# Redesigning a minibinder for a Brevundimonas DUF4325 domain-containing protein

Target, a DUF4325 domain-containing protein from Brevundimonas: MTEVRLASTFSPYLGGRYREDGPWSGQEFREDFLVPWMTDAIREHQLLVLDLDGVAGVPSSFLEEAFGGLLRNTRWSIQQVRAVLKLKASDPDLWPYVKLADQFMSEAANRH

Starting minibinder: EISEDELLRYIEAAIGVLYNIIDEYLYYLENGILTPERLSFLKRDFNKYYKVLVELVEDYIEAIQ

Here is the predicted structure of the unmutated complex.
């Protein structure tokens, strides 16, 4: 199992959707971090746990590009992704965003 | 301590988020797909990042004095 705290490993200030929208975008996170981590986790049959605690906020566009984009821009099925990828948060204010990320992945997979 | 340069990068990220929220709102509106749920998340994101931006700018102004 690999557990990653986004606030410390990526940024406490999550940005917008695309790289051109500024630093720490959902596109940057997906391309430079999430896809490589997912590749390793799938290859090794290991859980990848993403902890959202400690971020200042979670833009919905960031989530859609990172997690919906994961399904749009890779060959992985939603079943493969869900077997490996887990999002968590202890802060109840973040729980809607954990749910929203899964919804974005489901929507992207349905249009694949 | 957060440096002036780091504060400016955080400010840039927050501005990018706020700009992206306005663009997504207009896109949803123009295409007739602005749902109550989508609007709710846009408002929540805007309120959060507006406060973040104000605090970062105040910190930056203090840091350069």
């Amino acid at each position: 199992m690999t557990e990653v705290r986004l606030a410390s490993t990526f940024s406490p200030y999550l940005g917008g959707r695309y790289r051109e929208d500024g630093p720490w975008s959902g596109q940057e996170f997906r391309e430079d971090f999430l896809v490589p981590w997912m590749t390793d986790a799938i290859r090794e049959h290991q859980l990848l746990v993403l902890d959202l605690d400690g971020v200042a906020g979670v833009p919905s566009s960031f989530l859609e590009e990172a997690f919906g984009g994961l399904l749009r821009n890779t060959r992985w099925s939603i079943q493969q992704v869900r077997a490996v990828l887990k999002l968590k948060a202890s802060d109840p204010d973040l729980w809607p965003y954990v749910k929203l990320a899964d919804q974005f992945m489901s929507e992207a997979a349905n249009r694949h | 301590e957060i440096s002036e340069d780091e504060l400016l990068r955080y400010i840039e990220a927050a501005i990018g988020v706020l700009y992206n929220i306005i663009d997504e709102y207009l896109y949803y509106l123009e295409n007739g797909i602005l749902t109550p749920e989508r609007l709710s998340f846009l408002k929540r994101d805007f309120n959060k990042y507006y406060k973040v931006l104000v605090e970062l700018v105040e910190d930056y102004i203090e840091a350069i004095q």

All structures and binding outcomes here were computed, not measured.

Round 1. The D45W variant was predicted to bind far less tightly than its parent, the starting design. Asp45, on the binder's second helix, had rested against target Pro59 and hydrogen-bonded to Tyr97 and to both the backbone and side chain of Ser60. With tryptophan, no reliable complex emerged. A bulky ring probably could not replace a small hydrogen-bond acceptor here.

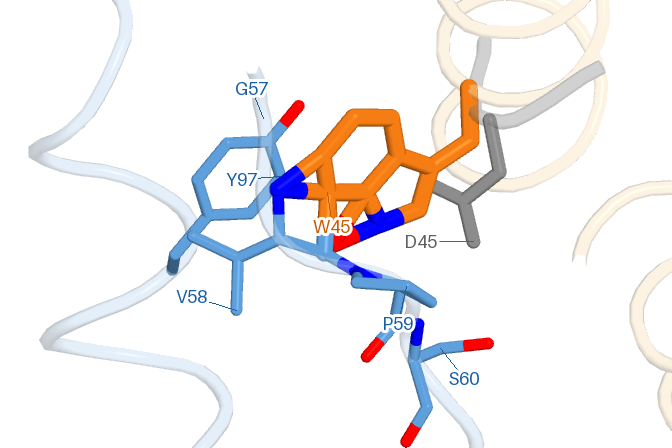
D45W beside target Pro59, Ser60 and Tyr97, with the old side chain gray, the new one orange and target residues blue. In every panel, a dashed line is a polar contact in that particular model; the text goes by what most predictions agree on, which may be fewer bonds.

Round 2. G16N sharply weakened predicted binding. Gly16, on the binder's first helix, had only grazed target Asp21, and the variant could not be placed with confidence. Glycine may allow a close approach that an asparagine side chain obstructs.

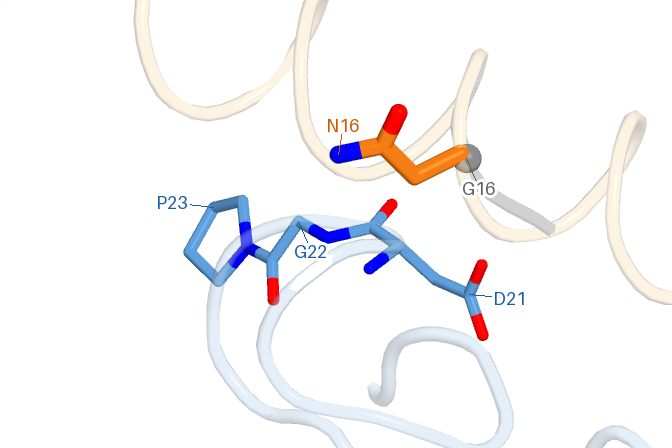
G16N overlaid on the parent's pose, near target Asp21, Gly22 and Pro23.

Round 3. In silico, Y49F looked like an upgrade, and it became the parent. The binder's Tyr49, on the second helix, had hydrogen-bonded to the backbone of target Leu14 and Gly57 while lying against Gly57 and Pro59. Phenylalanine gave up those bonds, kept the packing and added Val58. Elsewhere, binder Asn20 settled against Ser61, and Asp45 lost touch with Pro59. This loop seemed to reward a snug nonpolar ring more than a hydroxyl.

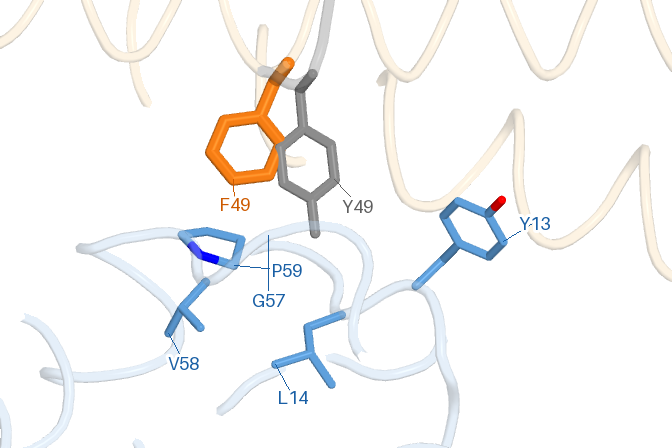
Y49F among target Tyr13, Leu14, Gly57, Val58 and Pro59.

Round 4. Y10W severely compromised predicted affinity. The binder's Tyr10, on the first helix, had nestled against target Tyr13 and Trp24, whereas the variant had no dependable bound structure. Tryptophan was perhaps too large to fit against these aromatic neighbors.

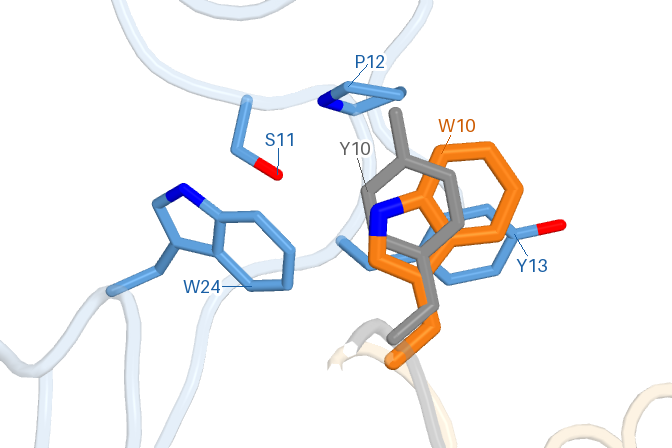
Y10W near target Pro12, Tyr13 and Trp24.

Round 5. The F41I variant was expected to bind much less strongly. In the parent, Phe41 on the second helix just brushed target Ser60, while isoleucine lay against Tyr97 and Leu100. Binder Glu12 gained contact with Gly22, and Arg38 formed a salt bridge with Glu107. However, binder Asn20 lost its hydrogen bond to Ser61, Asp45 lost its bond to Ser60, and Phe49 left Val58. Those central contacts apparently mattered more than the new ones.

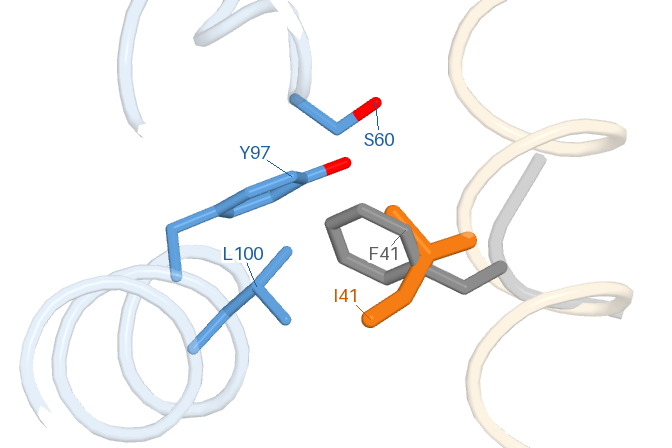
F41I with target Ser60, Tyr97 and Leu100, the old binder overlaid on the new pose.

Round 6. E12R made the modelled binder far less sticky toward the target. Glu12, on the first helix, had leaned on target Pro23, and arginine yielded no trustworthy complex. No salt bridge was lost, so the contacts did not show whether length or reversed charge was responsible.

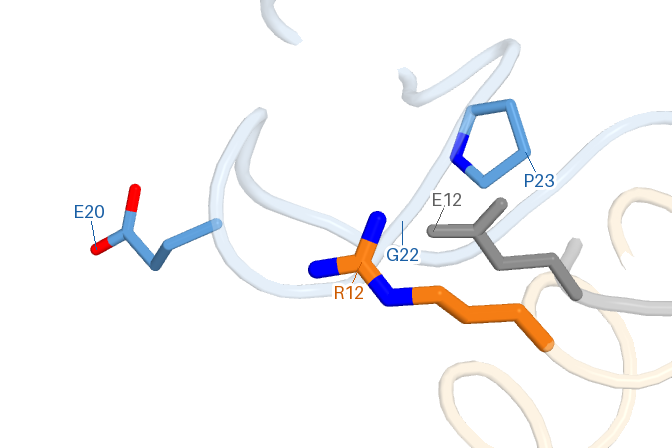
E12R near target Glu20, Gly22 and Pro23.

Round 7. The variant combining R9M, Y10F, R44H and F49G was predicted to bind far less tightly, and the binder shifted position. Its Arg9 had touched target Pro23 and Trp24, and its Tyr10 had touched Tyr13 and Trp24. Now Met9 and Phe10 both met Pro92, with Phe10 also on Trp95. His44 lay against Phe104 and Glu107, where Arg44 had skimmed Tyr97. Gly49 merely grazed Leu100, and binder Asn20 lost its bonds to Arg17 and Ser61. Removing the Phe49 ring could have unseated the binder, but no single substitution could be blamed.

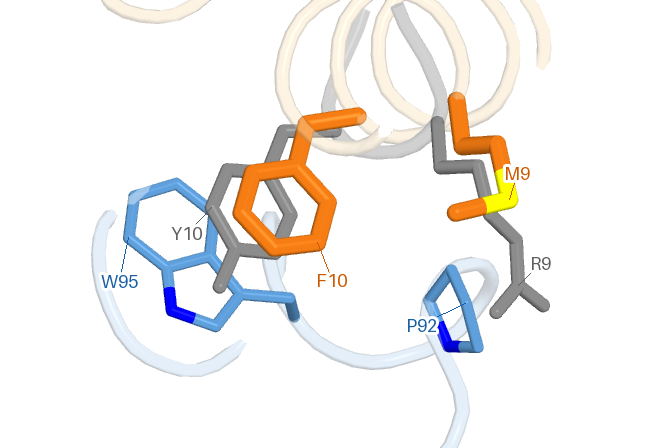
R9M and Y10F with target Pro92 and Trp95, the old binder overlaid on the new pose.

Round 8. R9A greatly weakened computed binding. The binder's Arg9, on the first helix, had lain against target Pro23 and Trp24, and the alanine variant found no convincing placement. In this parent, the long side chain may have supplied packing that nothing else replaced.

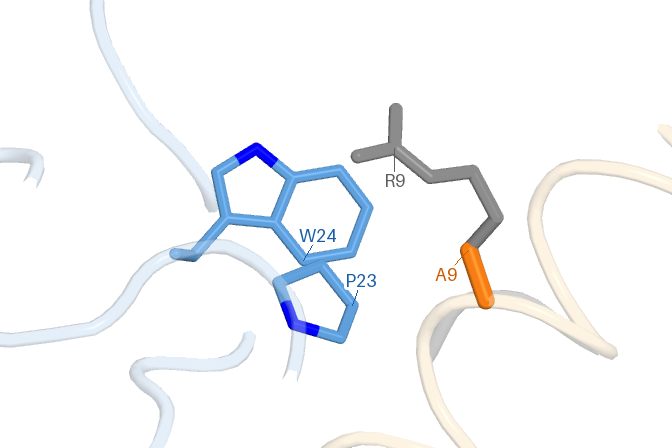
R9A overlaid on the parent's pose, beside target Pro23 and Trp24.

Round 9. Together, R9Q, A13S, K48R and F49Y looked like a major downgrade in silico. In the parent, Arg9 and Ala13 both contacted target Pro23, Arg9 also reached Trp24, Lys48 brushed Tyr97, and Phe49 covered Gly57 through Pro59. The variant gave no reliable complex. Restoring Tyr49 undid the round 3 substitution, though its share of the loss could not be isolated.

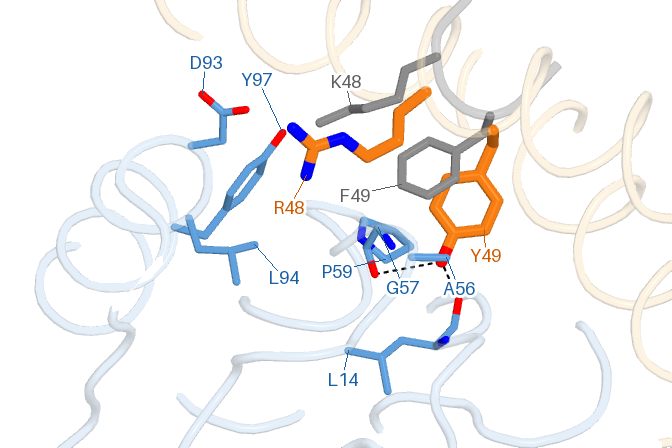
K48R and F49Y near target Leu14, Gly57, Pro59 and Tyr97.

Round 10. D45E boosted predicted affinity and was carried forward. In the current parent, Asp45 hydrogen-bonded only to the side chain of target Ser60. Glutamate kept that bond and reached the serine's backbone too. Its extra methylene probably positioned the same carboxylate better, without the bulk of tryptophan.

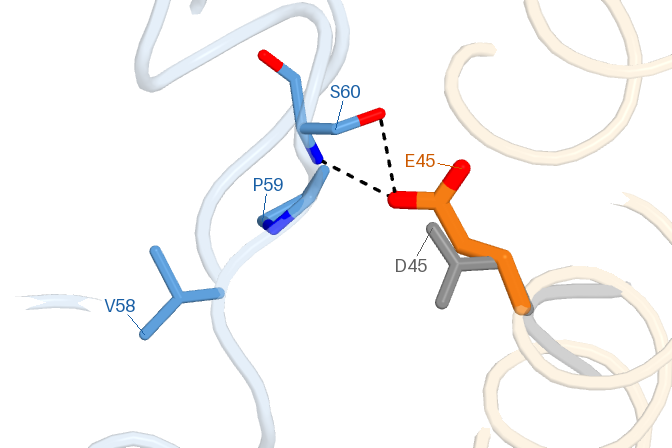
D45E beside target Val58, Pro59 and Ser60.

Round 11. The variant carrying I2Y, R9G, Y10F and Y19K was expected to bind more strongly, and it became the parent. Ile2, in the binder's opening loop, had made no lasting contact, but tyrosine reached target Pro12. On the first helix, Lys19 formed a salt bridge with Asp21, which Tyr19 had only skimmed. Phe10 kept Tyr10's contacts with Pro12, Tyr13 and Trp24, while Gly9 retained little of Arg9's hold on Pro23 and Trp24. Given round 8, tolerating glycine was surprising. The new contacts may have compensated, but the gain belonged to the set as a whole.

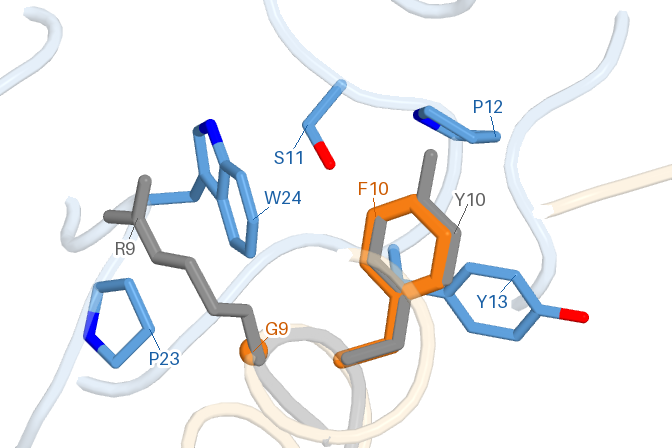
R9G and Y10F near target Pro12, Tyr13, Pro23 and Trp24.

Round 12. E45L left the modelled binder much less sticky, with no credible bound structure. Leucine is close to glutamate in size, but its side chain cannot make the hydrogen bonds that the binder's Glu45 had made with target Ser60. That pointed to polarity as a requirement here.

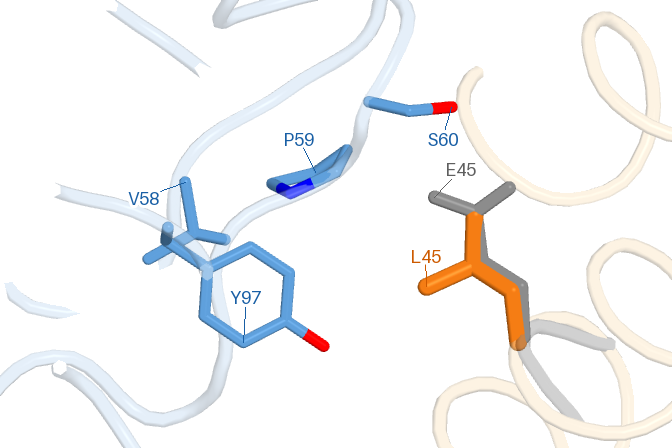
E45L overlaid on the parent's pose, near target Pro59, Ser60 and Tyr97.

Round 13. The E45I variant was predicted to bind far less tightly than the parent, and could not be confidently placed. Isoleucine also removed the carboxylate that engaged target Ser60. With three different hydrophobic residues faring badly at binder position 45, lost hydrogen bonding was the simplest shared explanation.

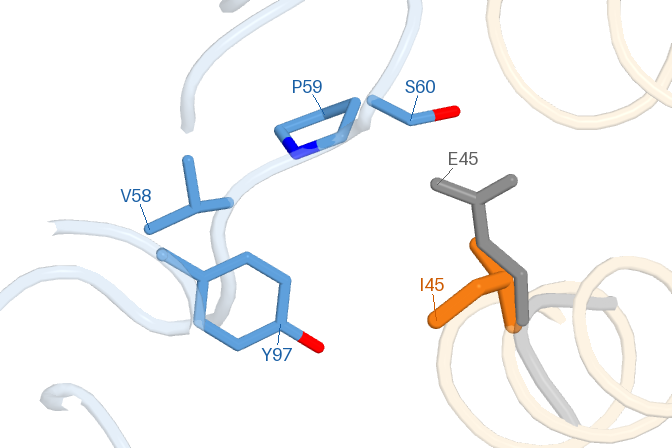
E45I overlaid on the parent's pose, near target Pro59, Ser60 and Tyr97.

Round 14. D5E left predicted binding about where it was, and the parent was retained. Neither aspartate nor glutamate at this early first-helix position made steady contact with the target. The lengthening that helped at position 45 apparently had no partner to reach here.

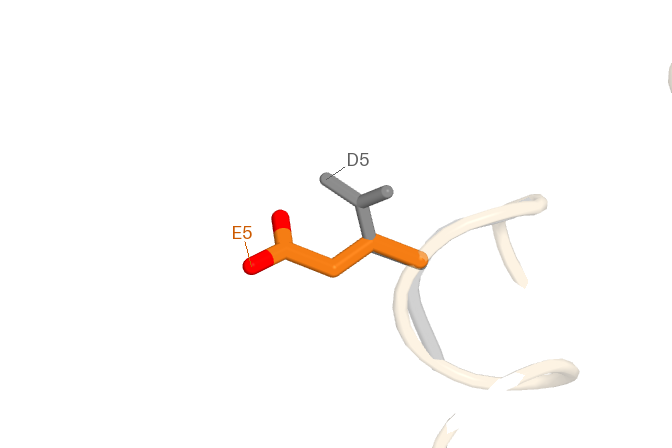
D5E, with no target residue close enough to be drawn.

Round 15. In silico, the combination of E12D, A13G, F49Y and L56H looked like a steep downgrade. The parent's Glu12 had rested on target Pro23, Ala13 had lightly touched Tyr13 through Gly16 as well as Pro23 and Trp24, Phe49 had covered Gly57 through Pro59, and Leu56 had met Tyr13. No dependable complex remained. Shorter or more polar side chains may have eroded the packing, and glycine may have loosened the helix, but these effects could not be separated.

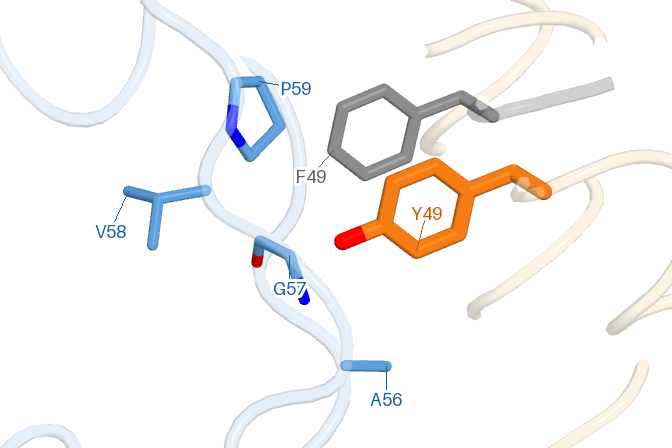
F49Y beside target Ala56, Gly57, Val58 and Pro59.

Round 16. G16F, N20L, F41Y and F49Y together badly compromised predicted affinity, leaving no reliable pose. The parent's Gly16 had sat close to target Gly16 and Asp21, and its Asn20 had hydrogen-bonded to Asp21, Ser61 and the backbone of Arg17. Its Phe41 had contacted Ser60, and Phe49 the neighboring loop. Crowding at position 16 and lost hydrogen bonds at position 20 were plausible causes, though neither was tested alone in this form.

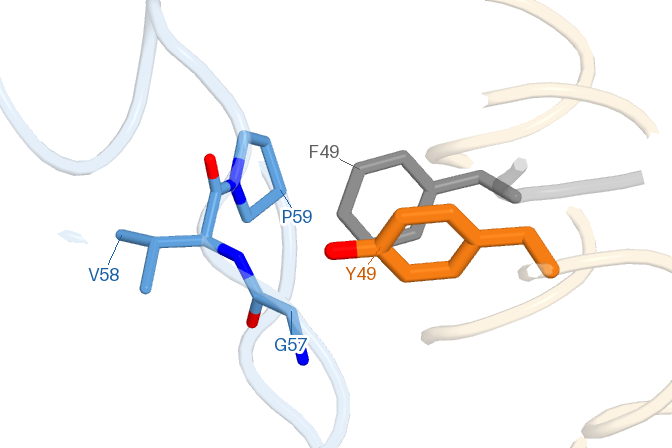
F49Y beside target Gly57, Val58 and Pro59.

The best design overall came from round 11 and carried I2Y, R9G, Y10F, Y19K, D45E and Y49F. It was predicted to bind far better than the starting design, with a confidently modelled interface.

Final sequence: EYSEDELLGFIEAAIGVLKNIIDEYLYYLENGILTPERLSFLKREFNKFYKVLVELVEDYIEAIQ

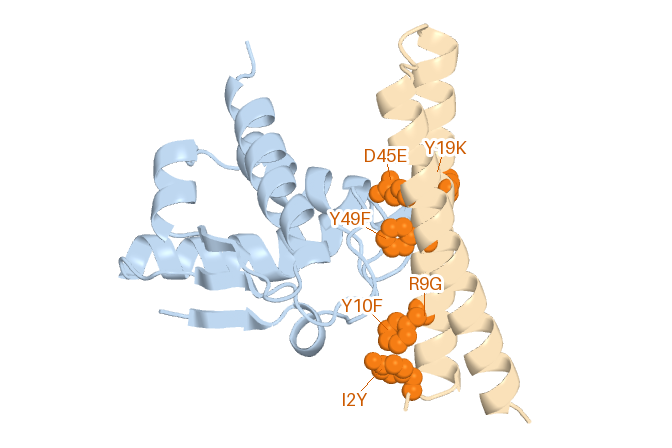
The final complex, with the target pale blue, the binder pale orange and side chains that differ from the start shown as orange spheres.

The predictions favored a binder with nonpolar packing on the target's loops and well-placed polar groups at Ser60, Ser61 and Asp21. The clearest preferences were phenylalanine at binder position 49, against target Gly57 through Pro59, and an acid at position 45, with glutamate serving Ser60 better than aspartate. Binder Asn20 tied together Arg17, Asp21 and Ser61. Around these, binder Phe41 met Ser60, Val17 met Gly15 and Pro59, and Glu12 met Pro23, while Val52 and Leu56 covered Tyr13.

At binder position 10, a single aromatic ring suited target Pro12, Tyr13 and Trp24. Binder Tyr2 on Pro12 and Lys19 opposite Asp21 were favored only as part of a group, and position 16 appeared best left as glycine.

The predictions argued against hydrophobic residues at position 45, tryptophan at 10, arginine at 12, isoleucine at 41 and a return to tyrosine at 49. Trimming Arg9 called for care, since alanine alone was costly and glycine was accepted only alongside other substitutions.